The target is a bacterial type II toxin-antitoxin system RelE/ParE family toxin: MKIVWLSLAQRDLASIFAYYQNAAGNDVAARLVQRIVHSASNLIDHPYLGPPSATTDGVHELQVARLPYVLPYRVVNERIEILRVFHESQDRPSAWQNK

The starting antibody Fv, numbered sequentially along each chain, is: VH: EVKLHQSGAELVNPGASVKISCKAPGYTDELEIIEWVKQRPGHGLEWIGEILIQLGLTNYNEKFKDKATFTADTSSNTAYMQLSSLTSDDSAVYYCAKIRLKYWGQGTTVTVSS VL: DIELTQSPSSMYASLGERVTITCKASQDVSNNLNWFQQKPGKSPKTLIYHASNLMDGVPSRFSGSGSGQDYSLIISSLEFEDMGIYYCLQYEQDPVTFGGGTKLELK

Predicted structure:
Amino acid sequence: MKIVWLSLAQRDLASIFAYYQNAAGNDVAARLVQRIVHSASNLIDHPYLGPPSATTDGVHELQVARLPYVLPYRVVNERIEILRVFHESQDRPSAWQNK
Amino acid sequence: EVKLHQSGAELVNPGASVKISCKAPGYTDELEIIEWVKQRPGHGLEWIGEILIQLGLTNYNEKFKDKATFTADTSSNTAYMQLSSLTSDDSAVYYCAKIRLKYWGQGTTVTVSS
Amino acid sequence: DIELTQSPSSMYASLGERVTITCKASQDVSNNLNWFQQKPGKSPKTLIYHASNLMDGVPSRFSGSGSGQDYSLIISSLEFEDMGIYYCLQYEQDPVTFGGGTKLELK
């Protein structure tokens, strides 16, 4: 089982890094991004650790421990596809998309 | 399986630098974090830090900030650790690891001559 | 830094004996704790991850338990090949830290 970060998720990570790099410096931004990525690796052995999404069929949501981030993801053809890196304080979209 | 392959043993002079490589399997185009660990007899194991290969993001143990430098080559999915200003205290076995030290490389022995 | 204290530092045990090795953390590590074995001249081999999950290919006589600050590695019936040094590590808080090890010898 492997993890693939789809294009929107990668853009979300880049935005998170850029924001915290400016607000709190490079070391803080790097640690935050690394914690998010480390959290997703729990799915390799436990693909259904995140509960099903209330809004999108076939999508699960992984809460990043002790951070206000959620990873909507799906399990497809022996891959775990991370759709987004979503901050809990933002309004949730009506459905998750992988664009 | 996950296999990490490290470069071979190094015999180096005091004051020199050495660069150790860790090649991860080339079956992923996603984000990969490689962690580094030092093991010396009588001093136990110490986590040196980590690098996210694809973004070049580093996180160092404060203890090693002035000793170790991480770099990566995304095209070969290889992480590197450079140790600078070598002393006898740097003689150790160095491991790379991934997924919060769940998978370990075979180790690289560094010997600093007297 | 989070300190991990392993007990005992060394022990002798007989084949077939139940062996328990403990790891006490200086603060709650929320099951973010692995156990690994190391034989002389060999690289670490992870046995248990996230406090209680058995790695693929590790015999079912190995198990992990605990929570909070107190964790244990259990070998239900000691085998000849189980000689070596056993370590815990925590990844709850950076830097990752390691226990001092437990040397397990047969006799």

All structures and effects on binding described here are computed predictions, not measurements.

## Mutant 1: heavy E50L

Heavy E50L, in CDR-H2, gives a far poorer predicted binder. The glutamate lies against target Q34 and H38 and hydrogen-bonds to the histidine, which a leucine side chain cannot do. The mutant has no reliably modelled position on the target, suggesting that this polar contact is an anchor.

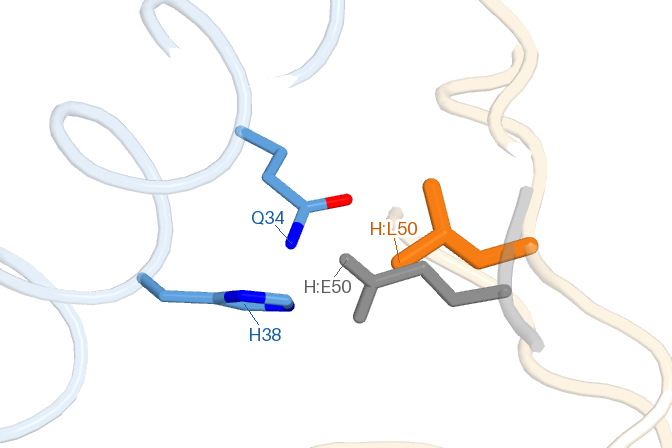
Heavy E50L beside target Q34 and H38, with the old side chain gray, the new one orange and target residues blue. Throughout, dashed lines are the polar contacts of just the one model drawn; the text follows the consensus of the predictions, so the two can differ.

## Mutant 2: heavy L31P, L57Y and I99H

The predicted effect of heavy L31P, L57Y and I99H is negative. In CDR-H1, P31 keeps target W5 but loses V37. In CDR-H2, Y57 gives up target A30, and in CDR-H3, H99 gives up S41. New contacts from heavy E30 to target V4 and W5 apparently do not compensate, though no single change can be blamed.

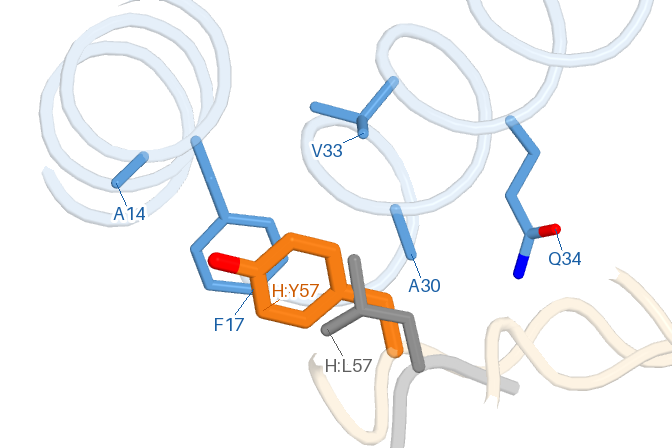
Heavy L57Y with target A14, F17, A30, V33 and Q34.

## Mutant 3: heavy E32I

Heavy E32I makes a better predicted binder. Neither side chain at this CDR-H1 position touches the target consistently. However, heavy D29 now rests against target V4 and forms a backbone-to-backbone hydrogen bond with W5, so isoleucine may help the loop settle against the target's strand. This mutant becomes the template, the design on which further changes are made.

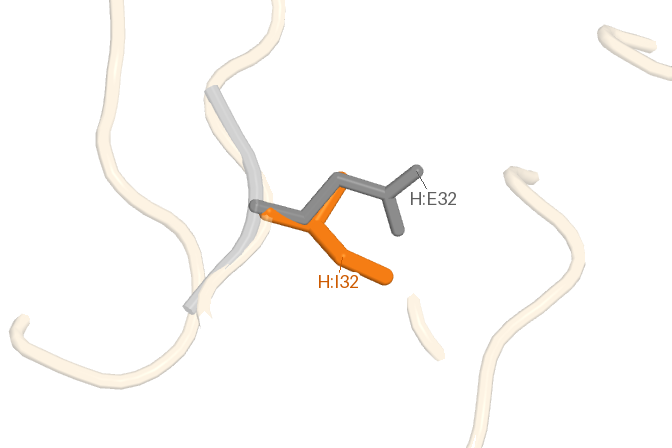
Heavy E32I, with no target residue close enough to be drawn.

## Mutant 4: heavy E50I

With heavy E50I, the predicted effect is strongly negative. Isoleucine only grazes target Q34 and H38, and the hydrogen bond to H38 disappears. Two aliphatic replacements now point to the same inference: this site needs a polar partner for the histidine.

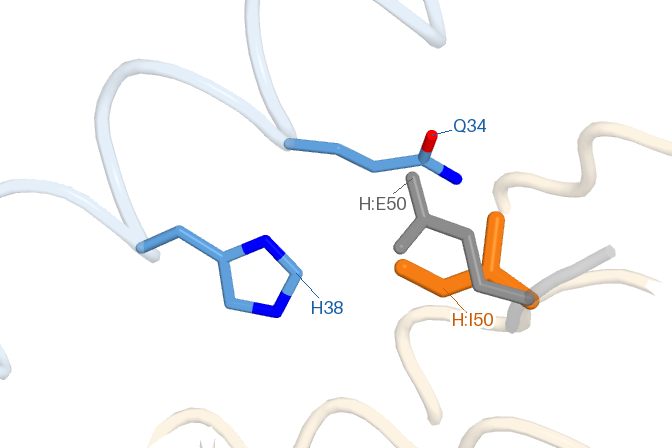
Heavy E50I next to target Q34 and H38.

## Mutant 5: heavy L31T

Heavy L31T is a much poorer predicted binder. Leucine spans target W5 and V37, whereas the shorter, more polar threonine reaches only W5. Heavy D29 also loses its backbone bond to W5. Leucine's hydrophobic reach probably helps hold the whole loop in place.

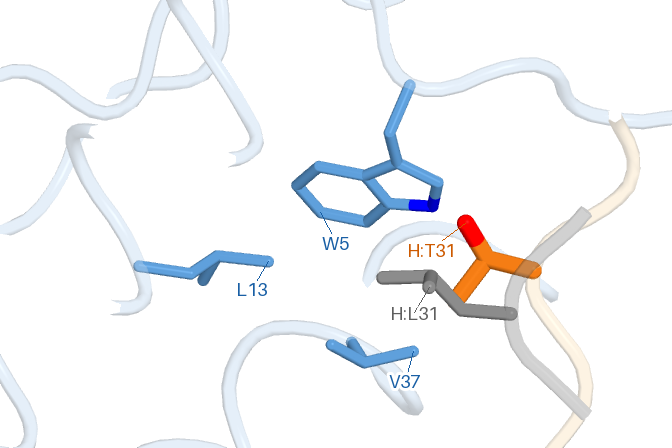
Heavy L31T among target W5, L13 and V37.

## Mutant 6: heavy E30Y, I33V and L57D

Combining heavy E30Y, I33V and L57D has a large negative predicted effect. In the template, E30 touches target K2, I33 covers Q34, V37 and H38, and L57 meets F17, A30 and V33. The mutant cannot be placed with confidence. Aspartate seems ill suited to that last, hydrophobic patch, but its share of the loss is unknown.

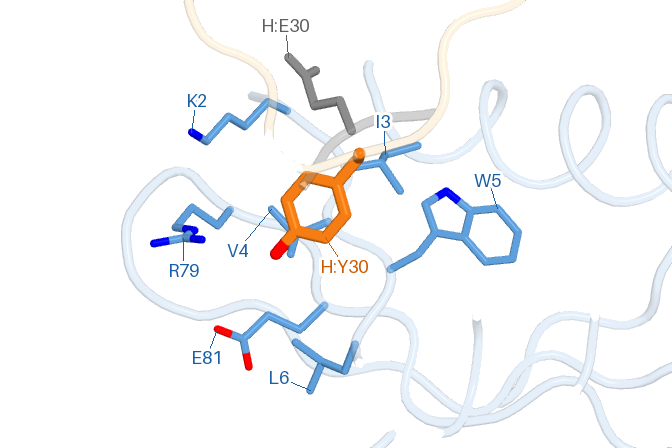
Heavy E30Y, laid onto the template's pose, near target K2, I3, V4, W5 and L6.

## Mutant 7: heavy I51R

A poorer predicted binder results from heavy I51R. Both residues at this CDR-H2 position merely brush target Q34, and light Y49 even gains a hydrogen bond to target H46. The contacts do not explain the decline.

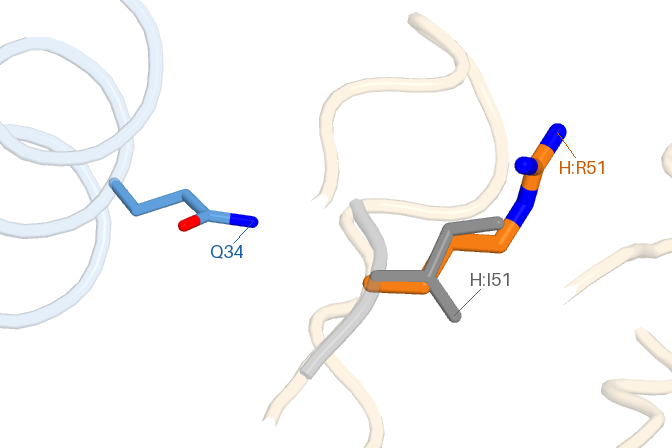
Heavy I51R near target Q34.

## Mutant 8: heavy D29G, L31R and I33M

For heavy D29G, L31R and I33M together, the predicted effect is sharply negative. These CDR-H1 positions normally engage target V4, W5 and the helix around V37, but the mutant's placement is too uncertain to assign contacts. A charged arginine between W5 and V37 is a plausible, unproven cause.

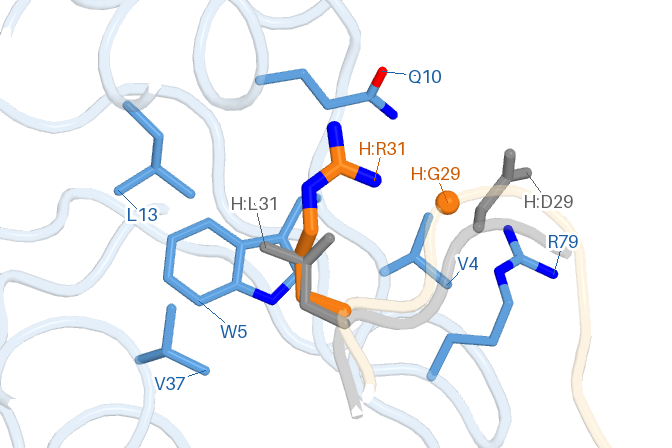
Heavy L31R and D29G with target V4, W5, Q10, L13, V37 and R79.

## Mutant 9: heavy Y27E, E35Y and R100W

Heavy Y27E, E35Y and R100W yield a far poorer predicted binder. In the template, Y27 touches target K2, while R100 lies against H38 and E35 skims it. No dependable arrangement emerges for the mutant. Two large aromatics may crowd the histidine, although their effect cannot be separated from the loss of Y27.

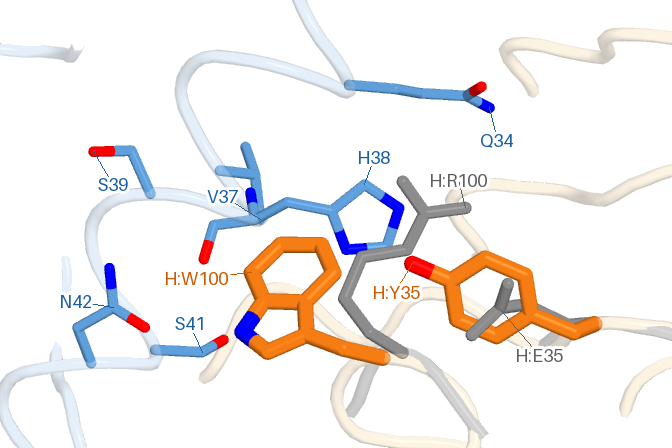
Heavy R100W and E35Y, laid onto the template's pose, around target Q34, V37, H38 and S41.

## Mutant 10: heavy R100H

On its own, heavy R100H has a strongly negative predicted effect. This CDR-H3 position still contacts target H38, so contacts alone leave the result unexplained. Arginine's length or positive charge may matter, and neither histidine nor the earlier tryptophan reproduces that combination.

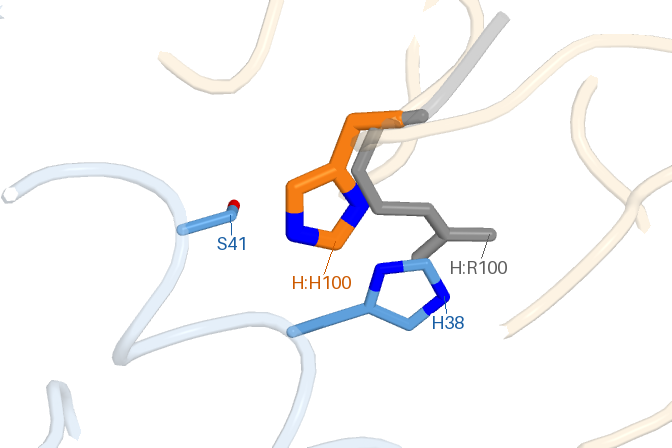
Heavy R100H beside target H38 and S41.

## Mutant 11: heavy Y27W, D29S and E35D

The mutant carrying heavy Y27W, D29S and E35D is a much poorer predicted binder. The original residues meet target K2, V4 and W5 and, faintly, H38. Enlarging the first and shortening the others leaves no trustworthy model of the complex, and the responsible change is unclear.

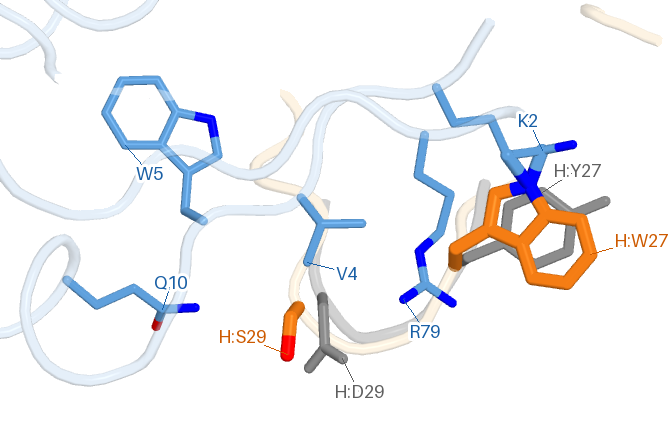
Heavy D29S and Y27W near target K2, V4, W5, Q10 and R79.

## Mutant 12: heavy L31F and T58P, light E92D

Heavy L31F and T58P with light E92D have a negative predicted effect. F31 keeps target W5 and V37 and adds Q10 and L13. P58 stays at the fringe of target A30 and Q34, and light D92, in CDR-L3, preserves the salt bridge to target R66. Extra contacts therefore do not guarantee improvement. Phenylalanine may be too bulky, or proline may strain CDR-H2.

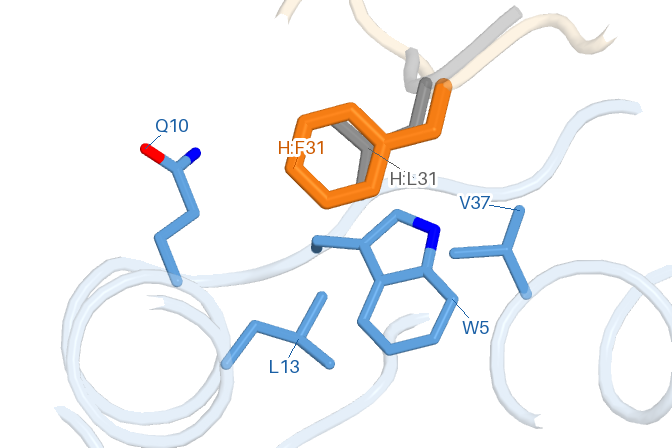
Heavy L31F among target W5, Q10, L13 and V37.

## Mutant 13: heavy E35N, light Y49T and D94E

A far poorer predicted binder comes from heavy E35N with light Y49T and D94E. N35 loses a marginal contact with target H38, and light E94 remains just within reach of target R31. At light framework position 49, threonine hardly meets target D45, which the tyrosine lay against. Losing that broad ring may contribute, but no mutant tests it alone.

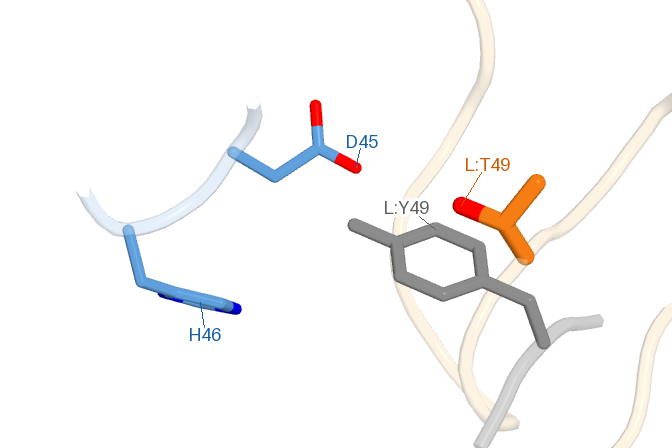
Light Y49T next to target D45 and H46.

## Mutant 14: heavy D29G

The predicted effect of heavy D29G alone is positive. Glycine gives up the contact with target V4 but retains the backbone bond to W5. Heavy Y27 now lies against target I3 and hydrogen-bonds to its backbone, so glycine's flexibility may let the loop fit the strand more closely. This also suggests that mutant 8 suffered from its other changes. The template now carries heavy E32I and D29G.

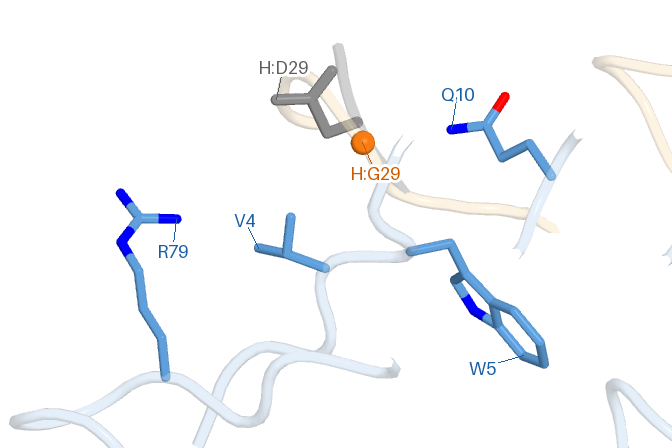
Heavy D29G with target V4, W5, Q10 and R79.

## Mutant 15: heavy K102R

Heavy K102R leaves predicted binding essentially unchanged. Both residues form a salt bridge from CDR-H3 to target D45, so either positive side chain appears adequate. The template keeps lysine.

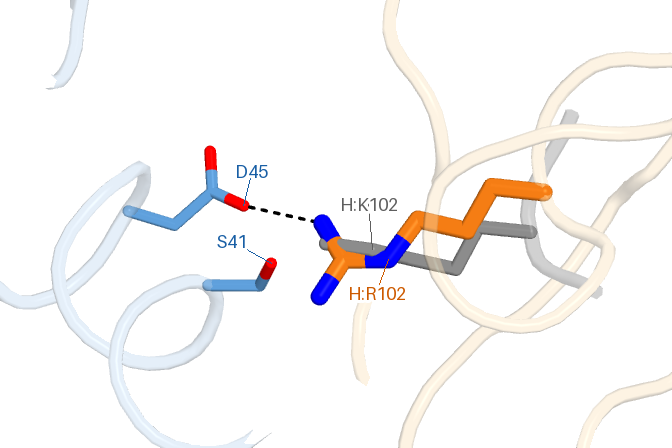
Heavy K102R near target S41 and D45.

## Mutant 16: heavy I99L

With heavy I99L, the predicted effect is neutral. Isoleucine grazes target S41 and I44, while leucine settles against I44. Swapping these similarly sized hydrophobic residues seems to matter little, and the template is retained.

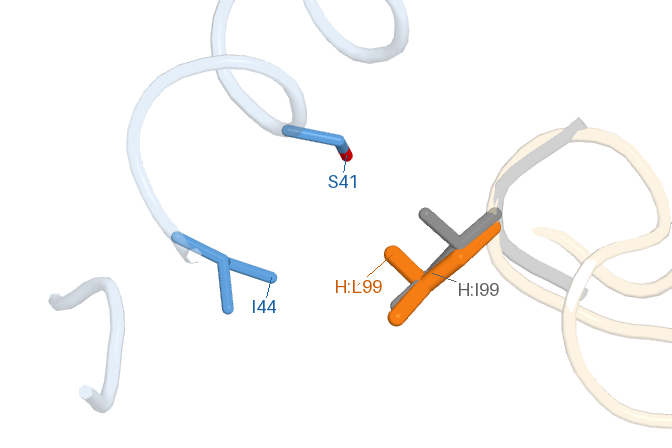
Heavy I99L beside target S41 and I44.

## Mutant 17: heavy Y27F

Heavy Y27F is a poorer predicted binder. Its ring still covers target K2, I3 and V4, but the hydrogen bond to the I3 backbone is gone. Since only a hydroxyl is removed, that bond is the likely reason to prefer tyrosine.

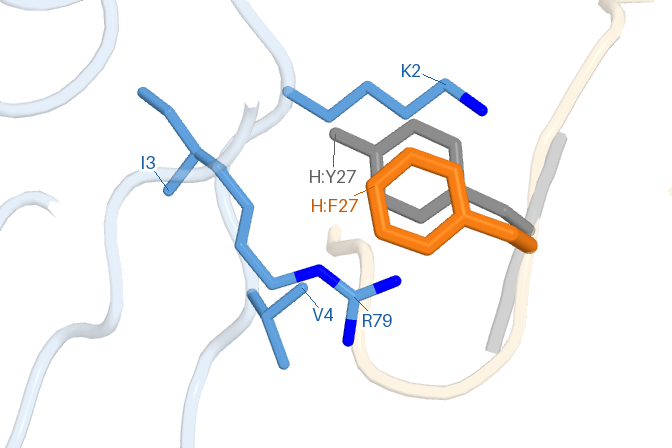
Heavy Y27F with target K2, I3, V4 and R79.

## Mutant 18: heavy L57A, T58A and I99L

Together, heavy L57A, T58A and I99L give a better predicted binder. A57 loses target V33 but keeps F17, A30 and its backbone hydrogen bond to Q34, while A58 and L99 touch the target only lightly. Heavy L55 gains target L13, heavy L31 gains Q10, and heavy E50 adds a backbone-mediated bond to Q34. Meanwhile, heavy K102 loses its salt bridge to target D45, and light S30 its hydrogen bond to R66.

Because I99L was neutral alone, the smaller CDR-H2 side chains may be letting that loop sit closer, though neither is tested separately. All three changes are kept.

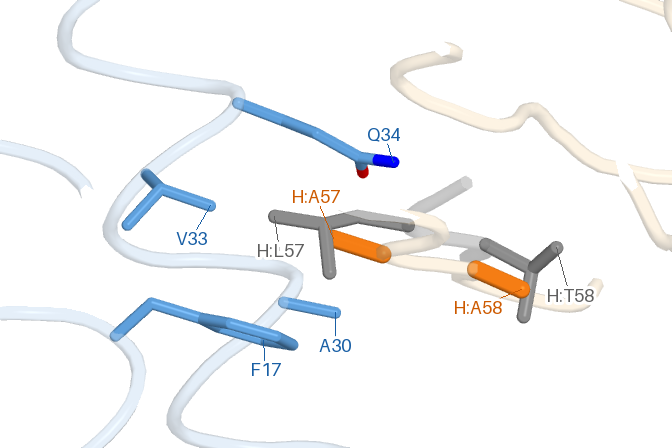
Heavy L57A and T58A with target F17, A30, V33 and Q34.

## What the target favors

The best design carries heavy D29G, E32I, L57A, T58A and I99L. It has a confidently modelled interface and is a far better predicted binder than the starting antibody: VH: EVKLHQSGAELVNPGASVKISCKAPGYTGELIIIEWVKQRPGHGLEWIGEILIQLGAANYNEKFKDKATFTADTSSNTAYMQLSSLTSDDSAVYYCAKLRLKYWGQGTTVTVSS VL: DIELTQSPSSMYASLGERVTITCKASQDVSNNLNWFQQKPGKSPKTLIYHASNLMDGVPSRFSGSGSGQDYSLIISSLEFEDMGIYYCLQYEQDPVTFGGGTKLELK

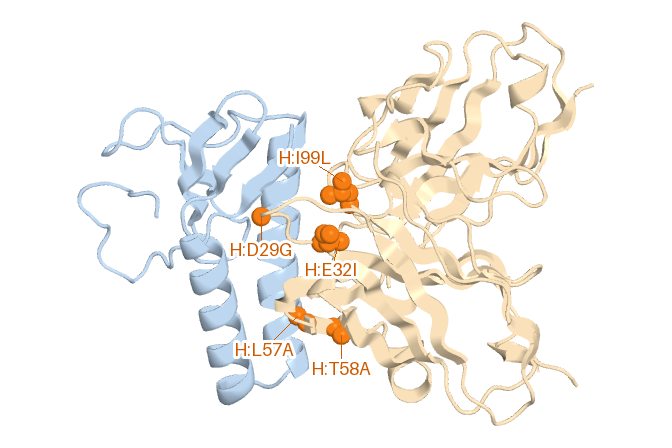
The final complex, with the target pale blue, the binder pale orange and side chains that differ from the start as orange spheres.

Along the target strand from K2 to W5, the predictions favor a close-fitting CDR-H1: tyrosine with its hydroxyl at heavy 27, glycine at 29, leucine at 31 bridging target W5 and V37, and isoleucine at 32, which seems to act indirectly. Around target Q34 and H38, they favor hydrogen-bonding glutamate at heavy 50 and arginine at 100, alongside the hydrophobic I33.

The patch around target F17 and A30 accommodates heavy L55 and a small nonpolar residue at 57, with alanine at 58. At the edges, light Y49 meets target D45 and light E92 pairs with R66, while heavy 99 and 102 tolerate conservative swaps.

The predictions argue against aliphatic residues at heavy 50, threonine at 31, phenylalanine at 27, arginine at 51 and histidine at 100. More tentatively, they disfavor putting charge on the hydrophobic patches or adding bulk around target H38.